Biochemist: A tryptophan sits in a loop at this site on the target, a polyketide cyclase from Actinomycetota. The target sequence is: MPELPSDADIACPASTIFDIIIDLKGEGRWLSESSAFKGTVEISTDPVQLGTTYREPGPIGVRNGVVTEFDPPTRITFDQPMTLKWHLGTLGVVLRYTLTPCDGGTHVHRVCTLTVPSHLALLKPIFVRSFRVESARTLAALKAYADRLGHDDATGASQP

The starting minibinder is: MSRRLRILRRLYRRVARRLRRRGVDVAAVRRRPIPSMAALMRNWLFNASDDELEEIADKFERRLDAGDDSPEFRKILKEFIQALAEEFPD

This is the structural model for those sequences.
Amino acid sequence: MPELPSDADIACPASTIFDIIIDLKGEGRWLSESSAFKGTVEISTDPVQLGTTYREPGPIGVRNGVVTEFDPPTRITFDQPMTLKWHLGTLGVVLRYTLTPCDGGTHVHRVCTLTVPSHLALLKPIFVRSFRVESARTLAALKAYADRLGHDDATGASQP
Amino acid sequence: MSRRLRILRRLYRRVARRLRRRGVDVAAVRRRPIPSMAALMRNWLFNASDDELEEIADKFERRLDAGDDSPEFRKILKEFIQALAEEFPD
């Protein structure tokens, strides 16, 4: 069961970054479409909370997600299994964010845990590579957006 | 012909032969619209390193040699044919 970690230091308070992560409606503002990501729809609650459901359609399959951990501003987990097209089965996909203070901002640790069913084992290297690439792209886009959004306060003053 | 294309052509021929022996109409499989899985597989096959390509080709060949006839493996073989239909004739 591969775990695909990504790490970034972002020049923003954790609450600011957490608010970007949970703004699923506004996700397209910072994360462009790719071969694996076509946006998020059918979001059950706004604001996002524990148990919020959503749907990510895509060219190889559909992710039906649910928020299974919600501890703002430090922890959120999305459990979003991907049902593959052509009746090939379901990939387990769990995304876990952990946000901790660091010098000048917040360290973001993001882990994508991928579960490839045994009947698709031949395709595992293909899926692992695709999810690793998309994971790196996602965290880089989050960092670029959050850094640009204007971290103006390095003192850690309260955020609204 | 590149090393990648020689590996893929050899494997393609084996896969097509296996499918035909099992009664699959390979020409019909080649004519179907490419599903997104085959497109993902194609992208990987043409962007993997030579070592990665050899490793996955070996895994396919081991299952072929073992006579694996599972419905899931047959679906994967059909996706492989579709992924490479534009590169190889027939």
């Amino acid at each position: 069961m591969p775990e695909l970690p990504s790490d970034a230091d972002i020049a923003c308070p954790a609450s600011t970054i957490f608010d970007i992560i949970i703004d699923l409606k506004g996700e397209g503002r910072w994360l462009s479409e790719s071969s694996a990501f076509k946006g998020t729809v059918e979001i059950s609650t706004d604001p996002v909370q524990l148990g919020t459901t959503y749907r990510e359609p895509g060219p190889i399959g559909v992710r039906n997600g649910v928020v299974t951990e919600f501890d703002p501003p430090t922890r959120i987990t999305f459990d979003q299994p991907m049902t593959l097209k052509w009746h090939l089965g379901t990939l387990g996909v769990v995304l876990r964010y952990t946000l901790t203070p660091c010098d000048g901002g917040t360290h973001v640790h993001r882990v994508c845990t991928l579960t490839v069913p045994s009947h698709l084992a031949l395709l595992k290297p293909i899926f692992v590579r695709s999810f690793r690439v998309e994971s790196a792209r996602t965290l880089a886009a989050l960092k670029a957006y959050a850094d640009r959004l204007g971290h103006d306060d390095a003192t850690g003053a309260s955020q609204p | 012909m590149s090393r990648r294309l020689r590996i893929l052509r050899r494997l393609y021929r084996r896969v097509a032969r296996r499918l035909r022996r099992r009664g699959v109409d390979v020409a019909a499989v080649r004519r179907r619209p490419i599903p997104s899985m085959a497109a993902l597989m194609r992208n990987w096959l043409f962007n993997a390193s030579d070592d990665e390509l050899e490793e996955i080709a070996d895994k396919f060949e081991r299952r072929l040699d073992a006579g694996d006839d599972s419905p899931e493996f047959r679906k994967i073989l059909k996706e492989f044919i579709q992924a490479l239909a534009e590169e190889f004739p027939d």

What kind of evidence do we have?

Structural biologist: Every structure and outcome here is a computed prediction, with no assay behind it.

Biochemist: The first step changes the binder by Phe60Ile/Phe73Tyr. These phenylalanines, in helices 4 and 5, both rest against the target's Leu122.

Structural biologist: The pair underperforms in silico, so the start remains the incumbent, our best design so far. The variant has no reliable placement on the target. Packing around Leu122 may suffer, but either change could be responsible.

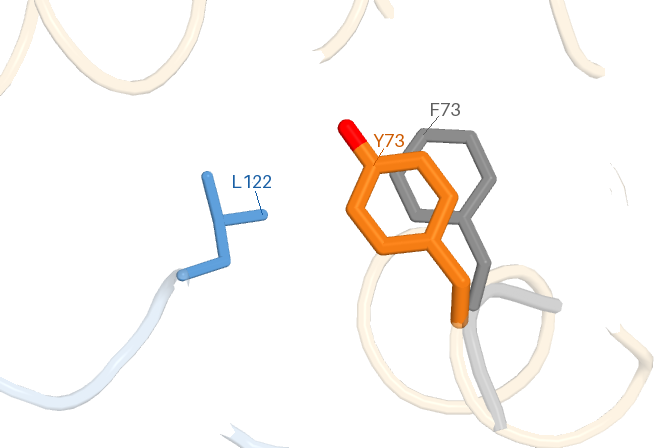
Phe73Tyr beside target Leu122, with the old side chain gray, the new one orange and the target's residues blue. Only one of the repeated predictions is pictured each time, with dashes for its possible hydrogen bonds; the discussion ignores those that don't recur across predictions.

Biochemist: What about Met37Tyr, in helix 3? The methionine touches target Leu84, Leu88 and Phe127.

Structural biologist: That is predicted to destabilize the complex, and the binder's position becomes uncertain. A flexible methionine probably fits among those greasy side chains more easily than a rigid ring with a hydroxyl.

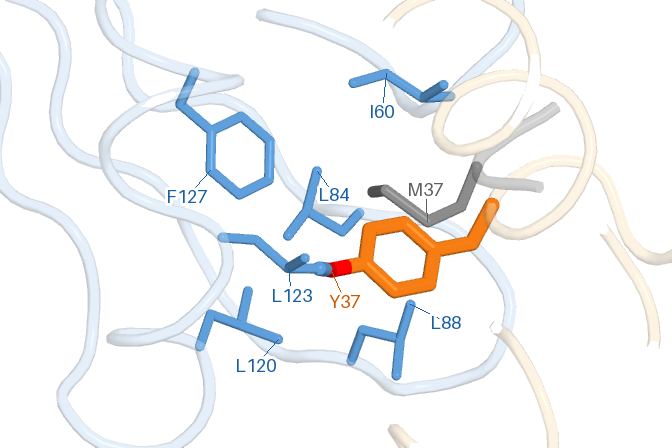
Met37Tyr among target Ile60, Leu84, Leu88, Leu120, Leu123 and Phe127.

Biochemist: And Phe60Asn alone, replacing a ring that lies on target Leu122?

Structural biologist: The modelled interaction gets weaker, with no dependable arrangement to inspect. A small polar amide is presumably poor company for a leucine.

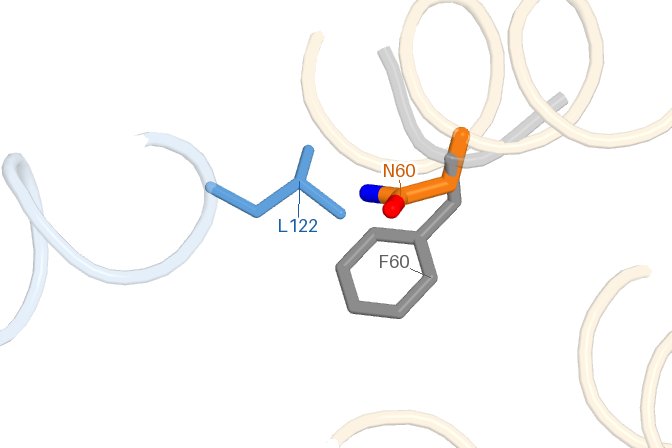
Phe60Asn near target Leu122, with the variant laid onto the earlier design's pose.

Biochemist: Next is Ser36Ala/Asn43Asp, in helix 3. The serine touches target Pro59 and Ile60 and hydrogen-bonds to the proline's backbone, while the asparagine has no steady partner.

Structural biologist: This is predicted to bind far better and becomes the incumbent. Ala36 keeps only the Pro59 contact, but Asp43 forms a salt bridge with target Arg129. The binder's Met37 shifts from target Leu84 to Ile60, and its Ile56 reaches target Leu122. The charge pairing is a plausible cause, though this step cannot separate the changes.

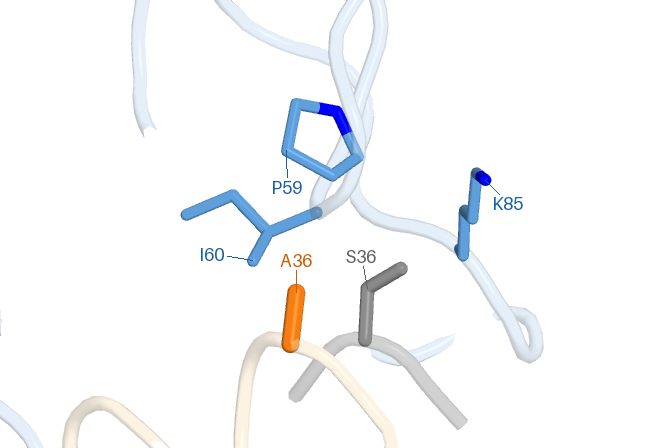
Ser36Ala beside target Pro59, Ile60 and Lys85.

Biochemist: Then Asp43Asn, keeping Ala36 but putting the amide back opposite target Arg129?

Structural biologist: It is expected to hurt badly, and the binder no longer has a convincing placement. The two side chains are nearly the same size, so the negative charge is probably what matters. Asp43 stays.

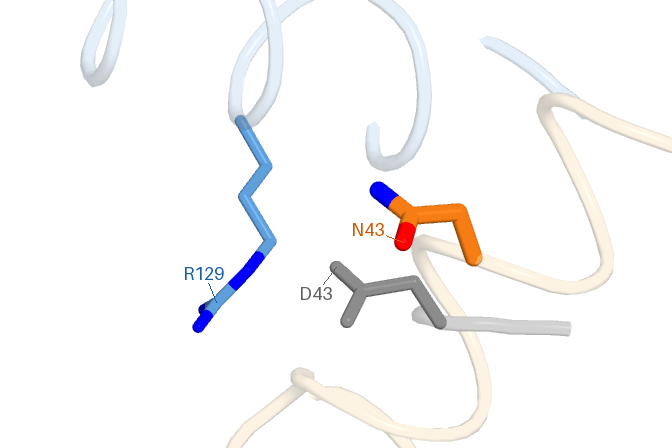
Asp43Asn opposite target Arg129.

Biochemist: How does Lys59Arg/Lys75Met fare? Lys59, in helix 4, grazes target Leu122. Lys75, in helix 5, lies against target Trp86 and Leu88 and hydrogen-bonds to the tryptophan's backbone.

Structural biologist: Predicted binding is about the same, and neither change is kept. Arg59 only brushes target Ala121 and Leu122, while Met75 retains Leu88. The lysine's hydrogen bond appears dispensable, at least in this pairing.

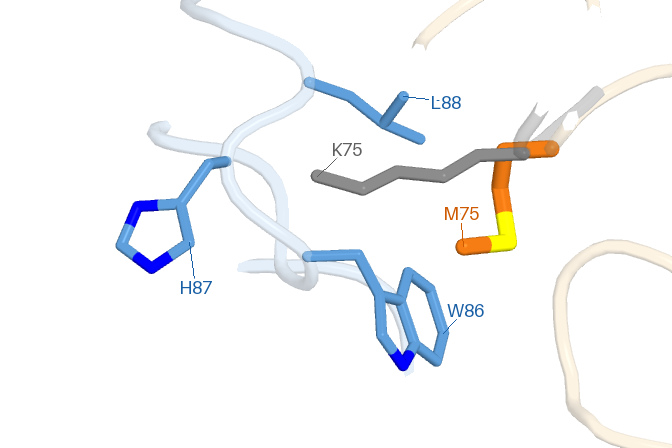
Lys75Met beside target Trp86, His87 and Leu88.

Biochemist: Now Ile56Trp/Glu72Ala. The isoleucine, in helix 4, contacts target Leu122, and the glutamate, in helix 5, contacts target His119.

Structural biologist: The modelled interaction gets much stronger, and both changes carry forward. Trp56 still lies on Leu122 and adds a hydrogen bond to its backbone, while Ala72 just skims target Leu88, His119 and Leu120. An indole offers a broad nonpolar face and an NH donor, which may explain the gain, although removing the glutamate could contribute.

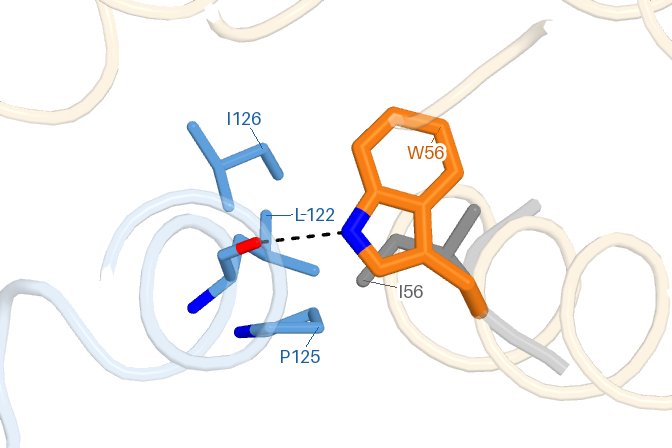
Ile56Trp beside target Leu122, Pro125 and Ile126.

Biochemist: What does Leu40Met do? That helix 3 leucine meets target Ile60 and Ser130.

Structural biologist: It makes little difference in silico, so Leu40 stays. Met40 additionally reaches target Ile126 and Phe127, and the binder's Trp56 picks up Ile126, but its Met37 loses Phe127. The methionines may simply be trading the same surface.

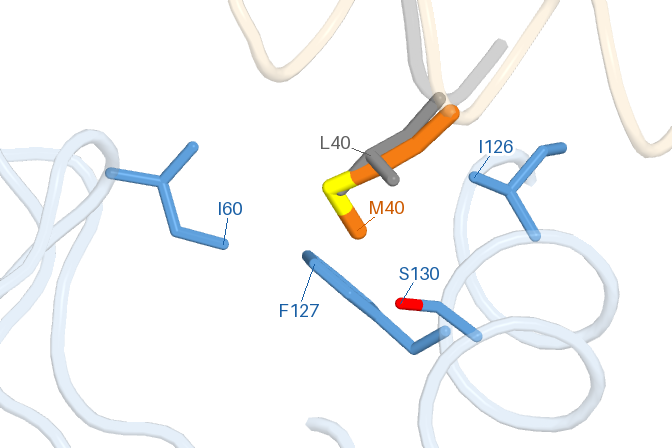
Leu40Met among target Ile60, Ile126, Phe127 and Ser130.

Biochemist: And Leu40Met/Phe60Trp, which repeats that change and enlarges the ring on target Leu122?

Structural biologist: This version is predicted to bind worse and is set aside. Met40 touches target Ile60, Ile126 and Phe127, and Trp60 remains on Leu122. Since Leu40Met alone is neutral, suspicion falls on the tryptophan's bulk, though the contacts show no clear cause.

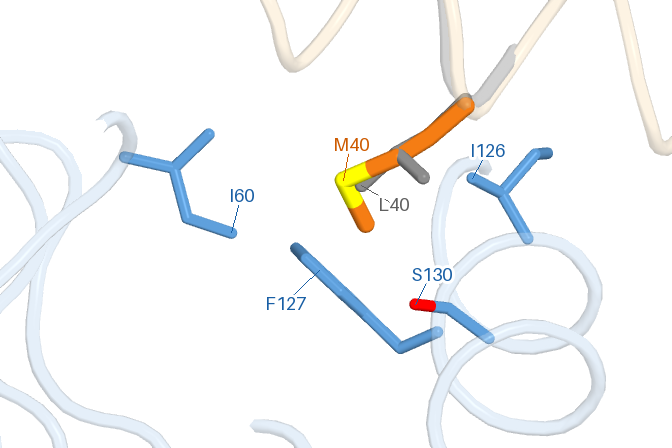
The Leu40Met half of the pair, with target Ile60, Ile126, Phe127 and Ser130.

Biochemist: Consider Met37Ala/Trp56Ile. Met37 now touches target Ile60 and Phe127, and Trp56 has its packing and hydrogen bond at target Leu122.

Structural biologist: Together they are predicted to destabilize the complex severely. No trustworthy pose emerges. Alanine has little reach and isoleucine's side chain cannot donate a hydrogen bond, so either loss could matter.

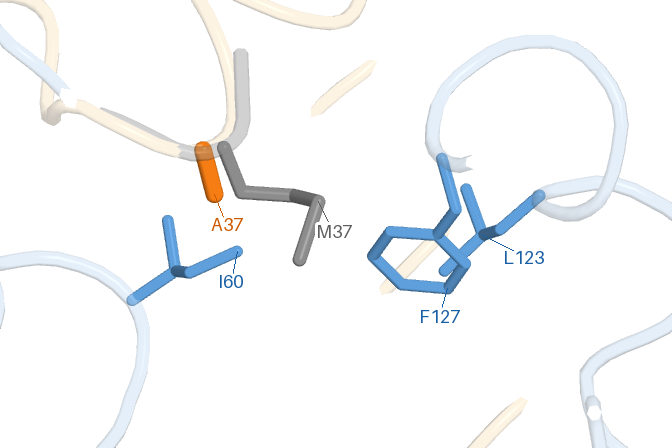
Met37Ala near target Ile60, Leu123 and Phe127, with the variant laid onto the earlier design's pose.

Biochemist: What of Leu40His/Trp44Met? Leu40 sits against target Ile60 and Ser130, and Trp44, a helical turn along, covers target Pro125, Ile126 and Arg129.

Structural biologist: It underperforms the incumbent in silico by a wide margin. His40 keeps only Ser130, and Met44 only Ile126. Helix 3 covers less nonpolar surface, which is the likely cost, but the blame cannot be divided.

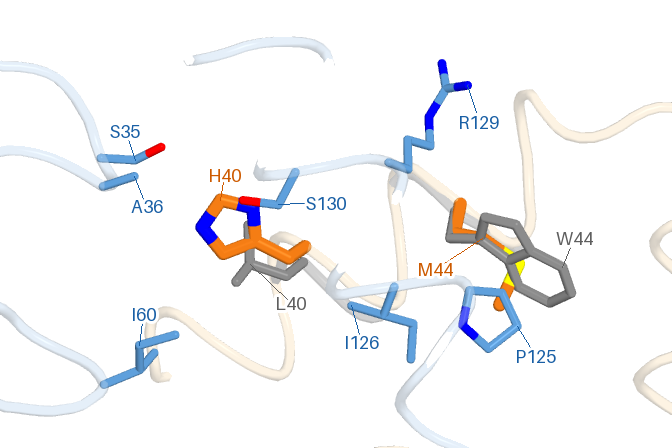
Leu40His/Trp44Met with target residues including Ile60, Pro125, Ile126, Arg129 and Ser130.

Biochemist: Next comes Ala36Leu/Trp56Ile, changing the alanine on target Pro59 and the tryptophan on target Leu122.

Structural biologist: Predicted binding is far worse, so the incumbent holds. Leu36 spreads over target Ser35, Pro59 and Ile60. Ile56 touches target Leu122 and Pro125 without the hydrogen bond, and the binder's Asn47 leaves target Arg129. Both steps that remove Trp56 fare very poorly, which suggests it matters, though neither removes it alone.

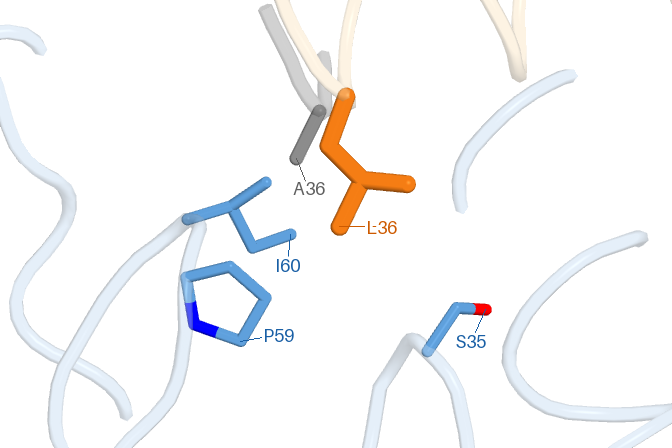
Ala36Leu beside target Ser35, Pro59 and Ile60.

Biochemist: How about Asn47Asp/Ile76Ala? The helix 3 asparagine leans on target Arg129, and the helix 5 isoleucine on target Leu123.

Structural biologist: The modelled interaction is essentially unchanged, and the pair is not adopted. Asp47 makes a salt bridge with Arg129 while the binder's Asp43 loses its own, so the arginine seems merely to swap partners. Ala76 has only glancing contact with target Leu122 and Leu123, at no evident net cost.

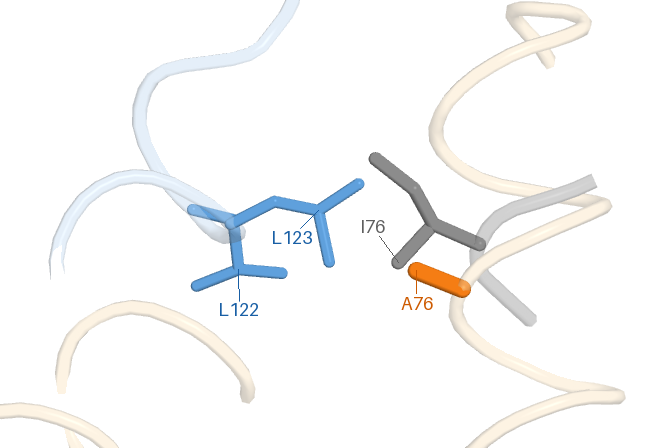
Ile76Ala beside target Leu122 and Leu123.

Biochemist: And Glu79Phe? That helix 5 glutamate hardly reaches target Trp86.

Structural biologist: It is predicted to stabilize the complex and joins the incumbent. Phe79 settles against Trp86, and the binder's Met37 gains contact with both Trp86 and target Leu123. An aromatic ring probably suits the indole's face better than a carboxylate does.

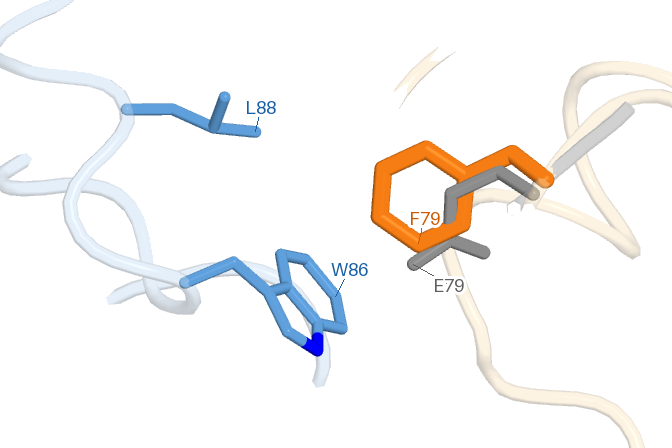
Glu79Phe beside target Trp86 and Leu88.

Biochemist: What happens with Phe60Leu/Ala72Gln? Phe60 rests on target Leu122, and Ala72 skims target Leu88, His119 and Leu120.

Structural biologist: The pair is expected neither to help nor to hurt, so the incumbent stands. Leu60 keeps the Leu122 contact, apparently an adequate nonpolar substitute. Gln72 makes fuller contact with Leu88 and His119, with no apparent benefit.

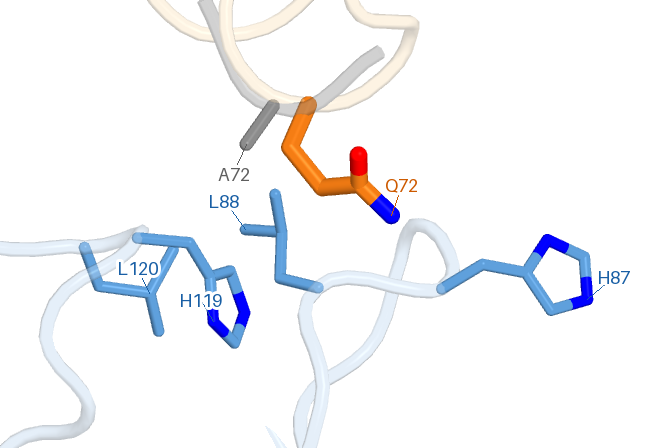
Ala72Gln among target His87, Leu88, His119 and Leu120.

Biochemist: Which design comes out best overall?

Structural biologist: The one carrying Ser36Ala/Asn43Asp/Ile56Trp/Glu72Ala/Glu79Phe. It is predicted to bind far better than the start, with a confidently modelled interface. Its sequence is: MSRRLRILRRLYRRVARRLRRRGVDVAAVRRRPIPAMAALMRDWLFNASDDELEEWADKFERRLDAGDDSPAFRKILKFFIQALAEEFPD

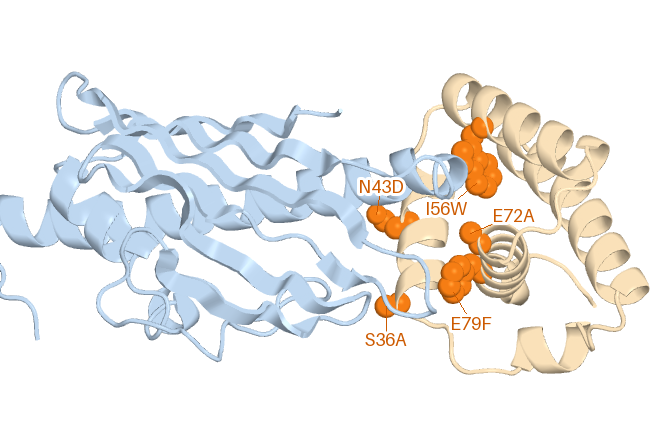
The whole final complex, with the target pale blue, the binder pale orange and side chains that differ from the start as orange spheres.

Biochemist: So what does this target want from a binder?

Structural biologist: The predictions favor broad nonpolar coverage with a few well-placed polar contacts. Single changes give the clearest support to three binder positions: an aspartate at 43 for target Arg129, a phenylalanine at 79 for target Trp86, and a flexible methionine at 37 among target Ile60, Trp86, Leu123 and Phe127.

Paired changes also point to the binder's Trp56, which packs and hydrogen-bonds at target Leu122, and its Trp44, spanning target Pro125, Ile126 and Arg129. Binder position 40 accepts leucine or methionine, and position 60 phenylalanine or, apparently, leucine. The best design also keeps a small Ala36 on target Pro59 and Phe73 on target Leu122.

The predictions disfavor tyrosine at binder position 37, a neutral amide at 43, and a polar or very bulky residue at 60, as well as combinations that shrink the large nonpolar side chains at 37, 44 or 56. Extra contacts alone do not promise better predicted binding, especially when they take a partner from a neighboring residue.